# Reading a nanobody interface with a phage protein

The target, a phage protein from Enterobacterales: MATNYLQDGGTIDFTNTGKESLKAGAVVMVGDLAGVAHDDILPGMTGVLHTRGVFILPKAAEGVKQGQWLYFGGGTLSGKAEGNQKAGIAWSSAEAADAQVAVRLAE

The starting binder, a nanobody of 126 residues: EVQLVESGGGLVQPGGSLRLSCAASGRTSSIILMAWYRQAPGKGRELVAGITSSGFKVYADSVKGRFTISRDNAKNTLYLQMNSLRPEDTAVYYCAAQDPRIGGVISIDPGFFDYWGQGTLVTVSS

Computed backbone of the complex, before any changes:
């Protein structure tokens, strides 16, 4: 048994040091790591972020193709890297009119 | 508690069509995501298609353009229209449903699905 094993790495604890609550299902960036909040995280509280898996998340009004890198900014995912943070890969294509996209988180 | 019952499976020739149904019963009004999974012999269970309560649809790349997922809320029934069937589509097809998670968390990972049907066998063979 490995003595340096801590956990599987599919979740991470995160302390909300901001002034606003983070809602369950929100994308939260921890440095370069994108996570999805498991539950609401009130200011000053510590909660759990999912760092693995495929989540259905808000998308900007643009088409995306399966395998495309997606970046988080302004509360949505898009193909625009400039000014945004890399979050994951489109698990399947989505139309410009779709408000959501299935995203495999990049870890 | 939700119960899911699949039907419509069977034997079909390559290029043929089948329509699967999944009747949902019980406390179905809160279901946020329904999906079809399939499992071929000796392989893992894989997503075929999913549909959210808001109508957003997701498809595995291998079935896109050939399969259509739909939901009849009045009948609490999930459908999968399968066209242009291929031998590699041979599998047991499962209906799955996801209870509301806290807030807006929606995932197509199998561990997020609370309810599973018993499966219906689809065989595509010449």
């Amino acid at each position: 048994m490995a003595t340096n094993y801590l956990q599987d790495g599919g979740t991470i604890d995160f302390t909300n040091t901001g002034k606003e609550s983070l809602k369950a299902g929100a994308v939260v960036m921890v440095g370069d790591l994108a996570g999805v909040a498991h539950d609401d995280i009130l200011p000053g509280m510590t909660g759990v972020l999912h760092t693995r898996g495929v989540f259905i998340l808000p998308k900007a009004a643009e088409g995306v193709k399966q395998g495309q890198w997606l970046y988080f900014g302004g509360g949505t995912l898009s193909g625009k890297a400039e000014g945004n943070q890399k979050a994951g890969i489109a698990w399947s294509s989505a139309e410009a009119a779709d408000a959501q996209v299935a995203v495999r988180l990049a870890e | 508690e939700v119960q899911l019952v699949e039907s419509g499976g069977g034997l079909v020739q390559p290029g043929g069509s089948l329509r699967l149904s999944c009747a949902a019963s019980g406390r179905t009004s809160s279901i946020i995501l329904m999906a079809w999974y399939r499992q071929a012999p000796g392989k893992g269970r894989e997503l075929v298609a999913g549909i959210t309560s808001s109508g957003f649809k997701v498809y595995a790349d291998s079935v896109k353009g050939r399969f259509t997922i739909s939901r009849d809320n009045a009948k609490n029934t999930l459908y999968l229209q399968m066209n242009s069937l291929r031998p590699e589509d041979t599998a047991v097809y499962y209906c799955a449903a996801q209870d509301p998670r806290i807030g807006g968390v929606i995932s197509i990972d199998p561990g997020f699905f609370d309810y599973w049907g018993q499966g219906t066998l689809v065989t595509v063979s010449s």

The site is a patch of target strands and nearby loops. The binder's CDR3 runs alongside a strand, where its Ile106 and Ile108 form backbone-to-backbone hydrogen bonds with target Ile56 and Val54. CDR2 covers the area around target Ile56 and Gln100, while framework Leu47 meets target Trp91. Numbering is sequential along each chain and follows no antibody scheme.

All structures and outcomes here are model predictions, not laboratory results. Each trial mutates the baseline, meaning the best design so far, and is compared with it.

## CDR2 and the later part of CDR3

What does F56Y do to the binder's Phe56, a CDR2 residue that lies against target Ile56, Asp98, Gln100 and Val101?

The variant ranks far lower, and the starting design remains the baseline. The model cannot place the mutated binder reliably, so there are no new contacts to read. Tyrosine adds only a hydroxyl, which suggests that this spot lacks either the room or a hydrogen-bond partner for it.

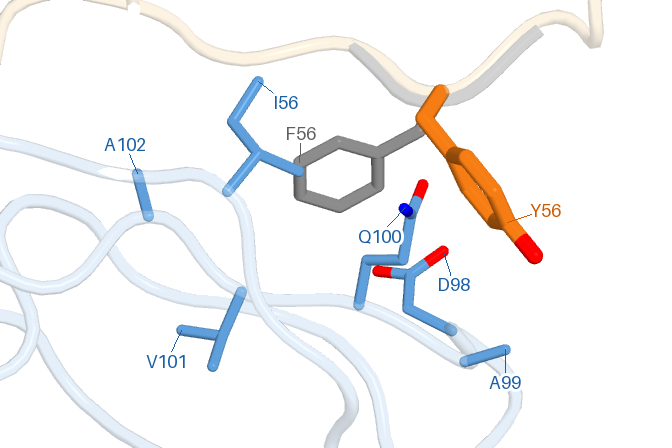
F56Y is laid onto the earlier pose near target Ile56, Asp98, Gln100 and Val101, with the old side chain gray, the new one orange and target residues blue. In every panel, a dashed line is a polar contact in that particular model; the discussion ignores those that don't recur across predictions.

How does the binder fare with P110E, which replaces a CDR3 proline that has no lasting contact with the target?

This mutation is expected to enhance affinity, and it joins the baseline. Glu110 makes no lasting contact either, so direct interactions do not explain the gain. Removing proline's backbone constraint may help the neighboring residues settle, or an exposed position may simply suit a charged side chain.

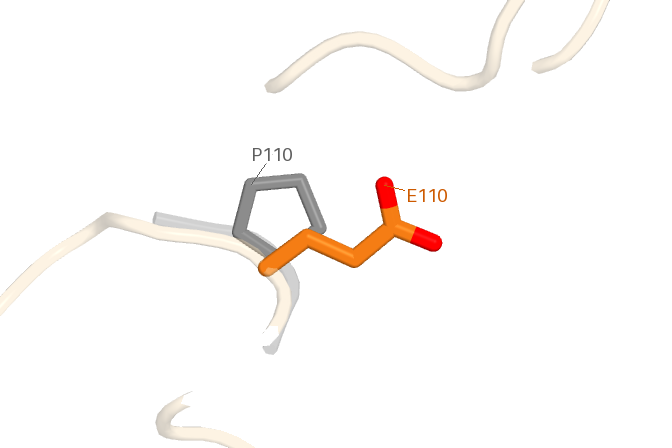
P110E is shown with no target residue close enough to draw.

With Glu110 in place, what comes of F56Y, where the binder's Phe56 still rests on target Ile56, Asp98, Gln100 and Val101?

Again it ranks far lower, and Phe56 stays. No dependable pose emerges this time either. The same result in two backgrounds points to a local problem with the added hydroxyl.

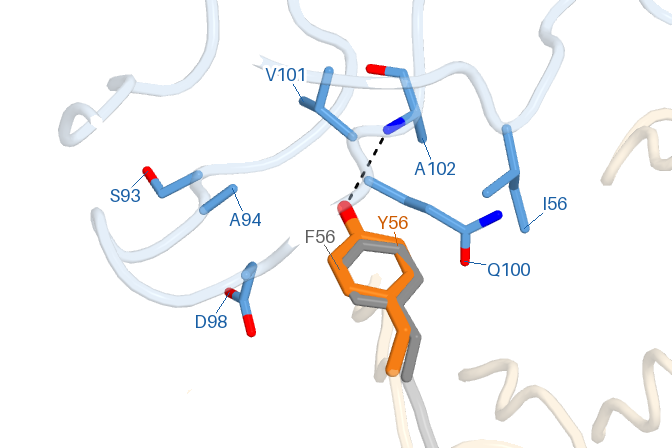
F56Y appears among target residues including Ile56, Asp98, Gln100 and Val101.

What happens when F112E puts an acid in place of the CDR3 ring that contacts target His50 and Phe55?

The change is expected to reduce affinity sharply and is dropped. Glu112 only grazes target His50 and loses Phe55. A flexible, charged side chain is probably a poor substitute for a broad nonpolar face against these aromatic neighbors.

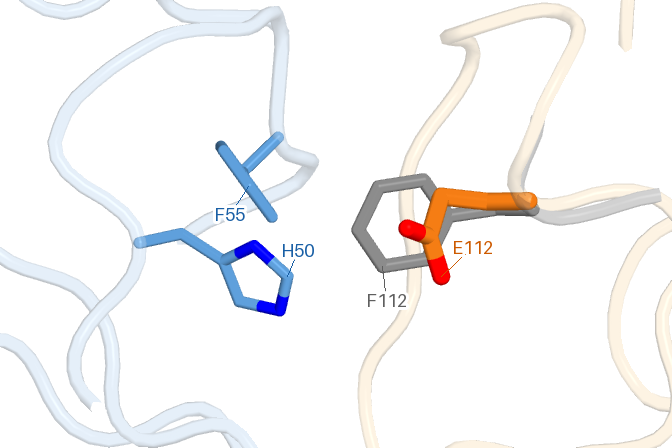
F112E is shown beside target His50 and Phe55.

## The paired strand and its flanks

The binder's Ile106 touches target Ile56 and pairs with its backbone, while binder Ser107 hydrogen-bonds to the backbone of target Val54 and leans on Phe55. What follows from I106F and S107F together?

The pair ranks far below the baseline, and neither is kept. No trustworthy pose is found. Phenylalanine cannot supply serine's side-chain hydrogen bond, and two large rings may crowd the paired backbones, but the trial does not separate these possibilities.

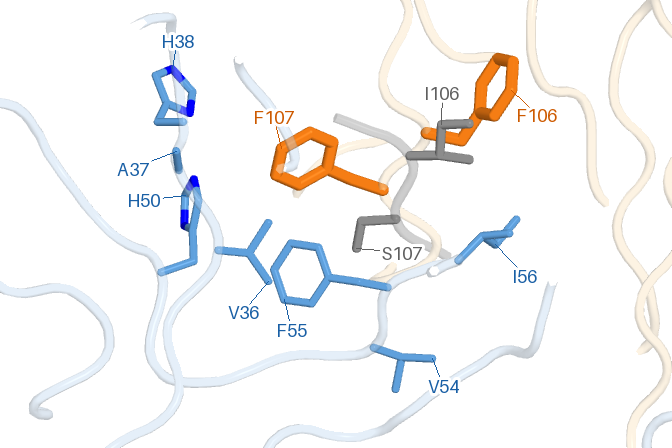
I106F and S107F are drawn with target residues including His38, Val54, Phe55 and Ile56.

What about V58Y with I106V, given that binder Val58 now only brushes target Trp91, Ser92 and Ala102, while binder Ile106 sits against target Ile56?

A large drop in affinity is predicted, so the baseline stands. The variant's placement is too uncertain to describe. Tyrosine might be too bulky for this CDR2 position, and valine offers less surface to target Ile56; either or both could be responsible.

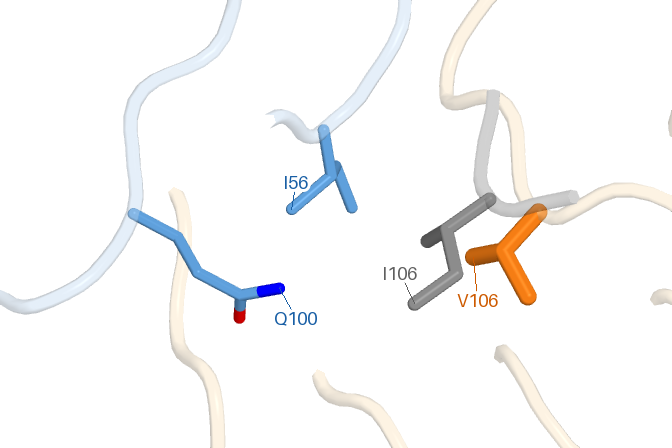
I106V is shown near target Ile56 and Gln100.

## CDR3 by the target loops, and the Trp91 patch

How does G104A affect the stretch of CDR3 where the binder's Gly104 makes glancing contact with target Ala24 and Gly25?

It ranks lower and is not carried forward. Ala104 touches the same residues just as lightly, while elsewhere binder Val58 settles against target Ala102. These contacts do not explain the loss. Possibly the methyl group shifts the loop's preferred shape without adding useful packing.

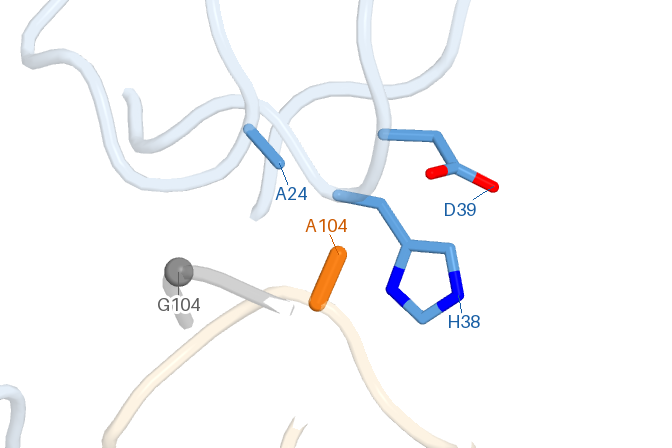
G104A is shown near target Ala24, His38 and Asp39, with the old binder laid onto the new pose.

What if G103K and G104P replace both the binder's Gly103, which has no stable target contact, and its Gly104, which skims target Ala24 and Gly25?

Together they rank higher, and both enter the baseline. Pro104 rests against target Ala24 and Asp39, whereas Lys103 finds no steady partner. Proline's ring may fix the turn and provide packing that alanine did not, although a contribution from the lysine cannot be excluded.

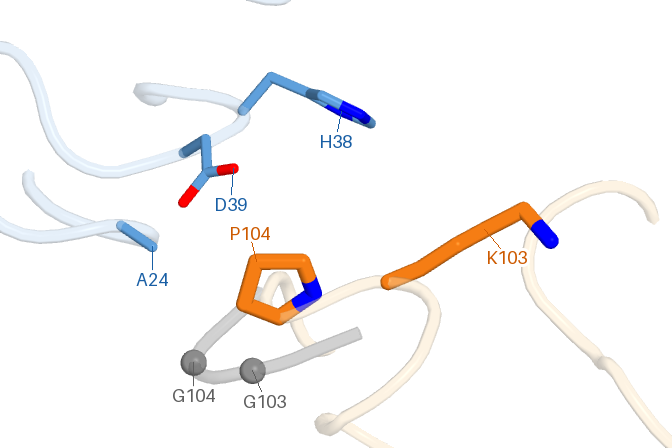
G103K and G104P appear with target Ala24, His38 and Asp39.

In CDR2, binder Tyr59 lightly touches target Trp91 and Ser92; in CDR3, Pro104 meets target Ala24 and Asp39. What is the effect of Y59W with P104L?

The combination is expected to reduce affinity and is set aside. Trp59 remains as peripheral as the tyrosine, and Leu104 keeps target Ala24 but loses Asp39. That fits a preference for proline's compact ring, though the tryptophan could share the blame.

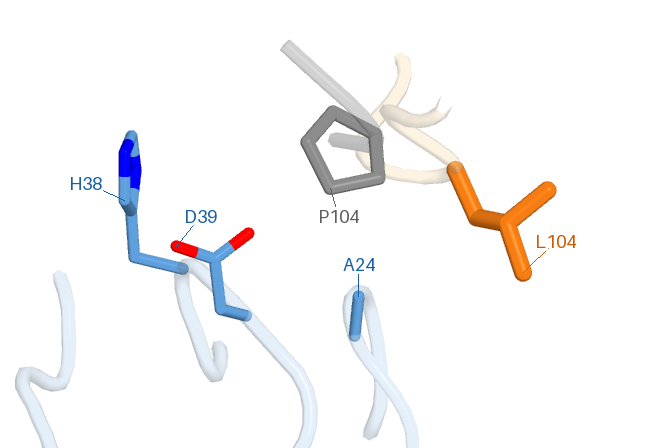
P104L is drawn beside target Ala24, His38 and Asp39.

What results from V58I and I108V, when binder Val58 is at the fringe of target Trp91, Ser92 and Ala102, and binder Ile108 contacts target Val54, Ile56 and Trp91?

This variant ranks far lower, leaving the baseline unchanged. Ile58 makes firmer contact with target Trp91 and Ala102. Val108 keeps its backbone bond to target Val54 and its contact with Val54 and Ile56, but no longer reaches Trp91. The lost reach is a plausible cause, though neither mutation is tested alone.

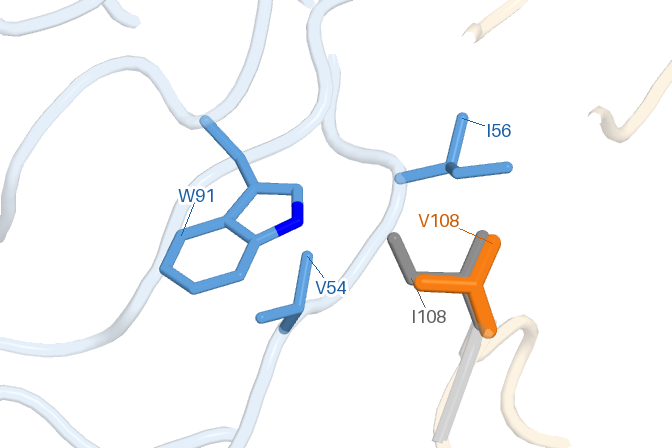
I108V is shown with target Val54, Ile56 and Trp91.

Where does P100S leave the design, given that the binder's Pro100, early in CDR3, has no persistent target contact?

It ranks higher, and Ser100 becomes part of the baseline. The serine has no persistent contact either, so the interface offers no direct explanation. A less constrained backbone here may let the rest of CDR3 lie more comfortably along the target.

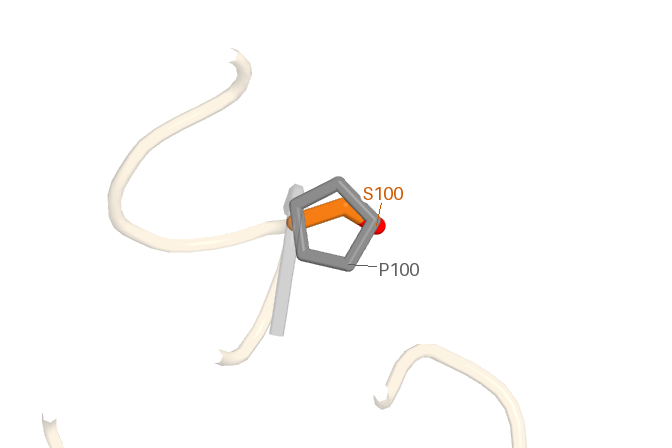
P100S is shown with no target residue within drawing range.

## CDR2 and CDR3 around target Phe55 and Ile56

What do T52Q and S107A do, where binder Thr52 in CDR2 touches target Ile56, and binder Ser107 contacts target Phe55 and bonds to the backbone of Val54?

They are expected to reduce affinity greatly, and both are discarded. Gln52 only skims target Ile56 and Gln100. Ala107 still meets Phe55 but lacks the hydrogen bond, and a closer contact between binder Val58 and target Trp91 does not compensate. Both positions may favor a short side chain with a hydroxyl, though their shares of the loss are unresolved.

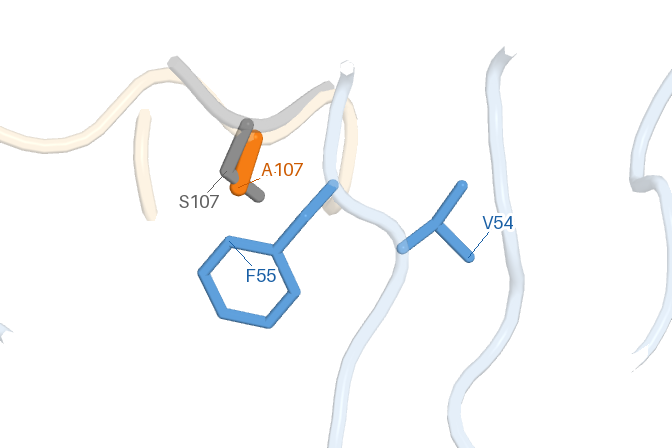
S107A appears next to target Val54 and Phe55.

How does CDR2 respond to F56L with V58Y, replacing the ring against target Ile56, Asp98, Gln100 and Val101 and the valine that grazes target Trp91, Ser92 and Ala102?

The design falls far below the baseline and is not kept. It has no reliable bound pose. Leucine may fail to cover the area that a flat ring does, but V58Y has also appeared in an earlier poorly ranked pair, so the cause is ambiguous.

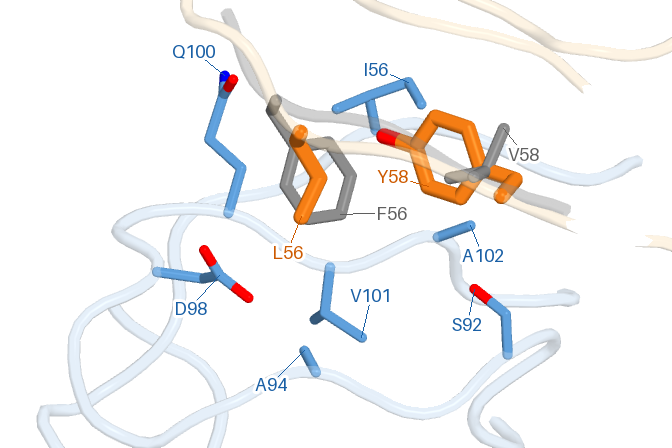
F56L and V58Y are shown among target residues including Ile56, Ser92, Gln100 and Ala102.

Binder Phe56 occupies that same patch, while binder Asp109 lies against target Gly53 and hydrogen-bonds to the backbone of Val54. What happens with F56V and D109E?

Predicted affinity drops steeply, and the baseline holds. Val56 retains only a faint contact with target Gln100, whereas Glu109 preserves the aspartate's interactions. The missing ring is therefore the likelier cause, since valine is nonpolar but probably too small to span the patch.

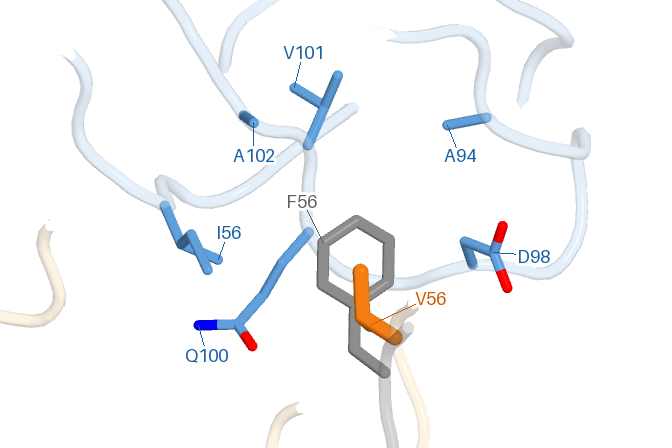
F56V is drawn with target residues including Ile56, Asp98, Gln100 and Val101.

What does V105L bring to CDR3, where the binder's Val105 currently rests on target Phe55?

It ranks lower, so valine stays. Leu105 reaches target His38 as well as Phe55, but binder Pro104 loses its contact with target Asp39. The longer side chain may nudge the neighboring turn out of place, gaining one interaction at the expense of another.

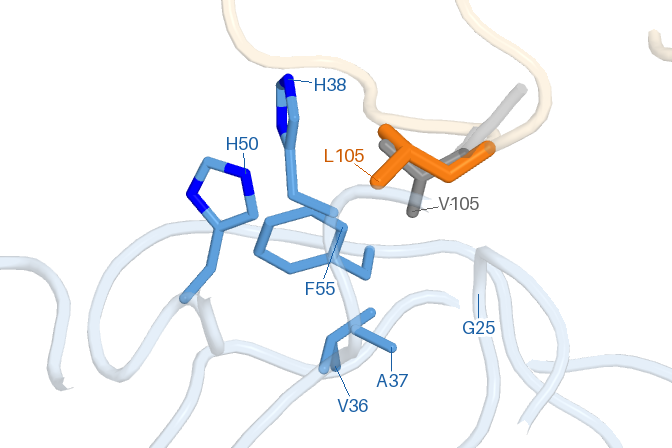
V105L is shown among target residues including His38, His50 and Phe55.

How do K103T and D109E fare together, when binder Lys103 has no regular target partner and binder Asp109 engages target Gly53 and the backbone of Val54?

The pair is expected to enhance affinity, and both mutations are carried forward. Thr103 also lacks a regular partner, and Glu109 keeps the existing interactions. Elsewhere, binder Thr52 and Asp61 gain hydrogen bonds to target Gln100 and Gln66, respectively, and binder Pro104 reaches target His38. This suggests a subtle reseating of the binder, attributable to neither mutation alone. It also strengthens the case against F56V in the earlier pairing.

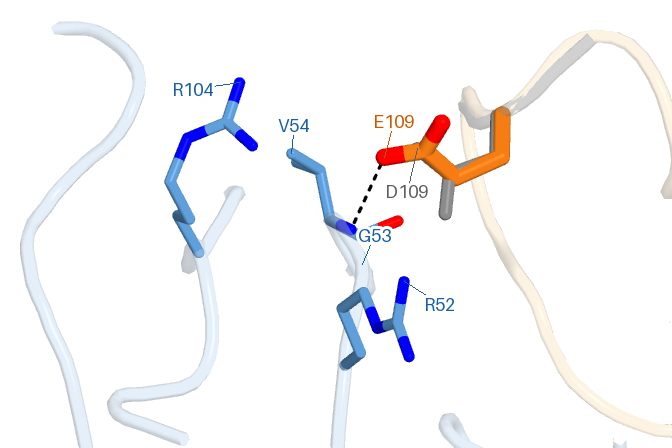
D109E appears with target Arg52, Gly53, Val54 and Arg104.

What is the effect of T52H, now that the binder's Thr52 both touches target Ile56 and hydrogen-bonds to Gln100?

The variant ranks far lower, and threonine is retained. His52 loses both interactions, merely brushing target Gln100. Binder Leu33 comes against target Ile56, but binder Asp61 loses its bond to target Gln66 and binder Pro104 parts from target His38. Histidine, like glutamine before it, may be too large to sit here without shifting the wider interface.

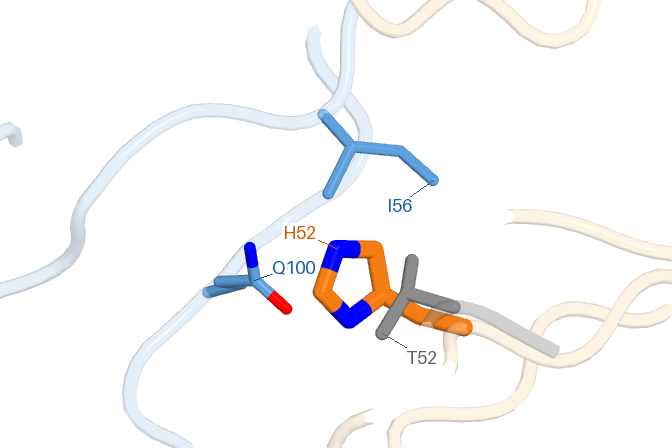
T52H is shown beside target Ile56 and Gln100.

## The interface as a whole

The best design of the series carries P100S, G103T, G104P, D109E and P110E relative to the start. It ranks far higher than the starting design, and its interface is predicted with confidence.

Its sequence: EVQLVESGGGLVQPGGSLRLSCAASGRTSSIILMAWYRQAPGKGRELVAGITSSGFKVYADSVKGRFTISRDNAKNTLYLQMNSLRPEDTAVYYCAAQDSRITPVISIEEGFFDYWGQGTLVTVSS

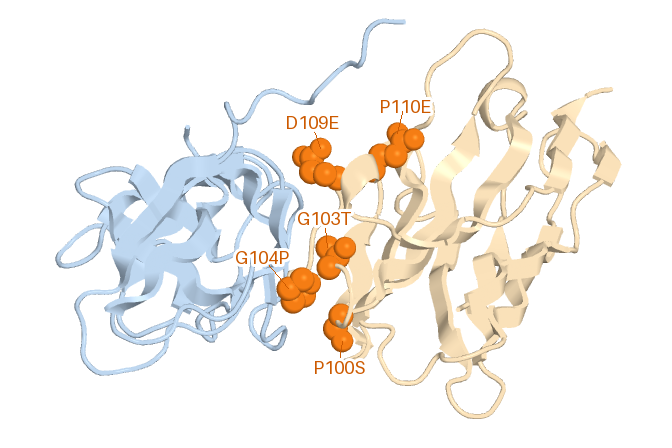
The final complex is shown with the target pale blue, the binder pale orange and side chains that differ from the start as orange spheres.

The predictions favor a CDR3 that pairs its backbone with target Val54 and Ile56. On the binder, that means isoleucine at 106 and 108, the latter long enough to reach target Trp91, with a small hydrogen-bonding serine between them and an acidic residue at 109. Binder Phe112 covers target His50 and Phe55, while compact Pro104 and Val105 fit against the target loops at Ala24 and His38. Away from direct contact, binder positions 100 and 110 do better with serine and glutamate than with proline.

In CDR2, the predictions favor phenylalanine at 56 and threonine at 52, which joins binder Ser54 in hydrogen-bonding to target Gln100. Framework Leu47 and Asp61 meet target Trp91 and Gln66, although neither they nor Ser54 are varied.

Single mutations argue against tyrosine at binder position 56, histidine at 52, glutamate at 112, alanine at 104 and leucine at 105. With less certainty, paired mutations argue against shrinking 56, 106 or 108, enlarging 58, removing the hydroxyl at 107, or crowding the paired strand with aromatic rings.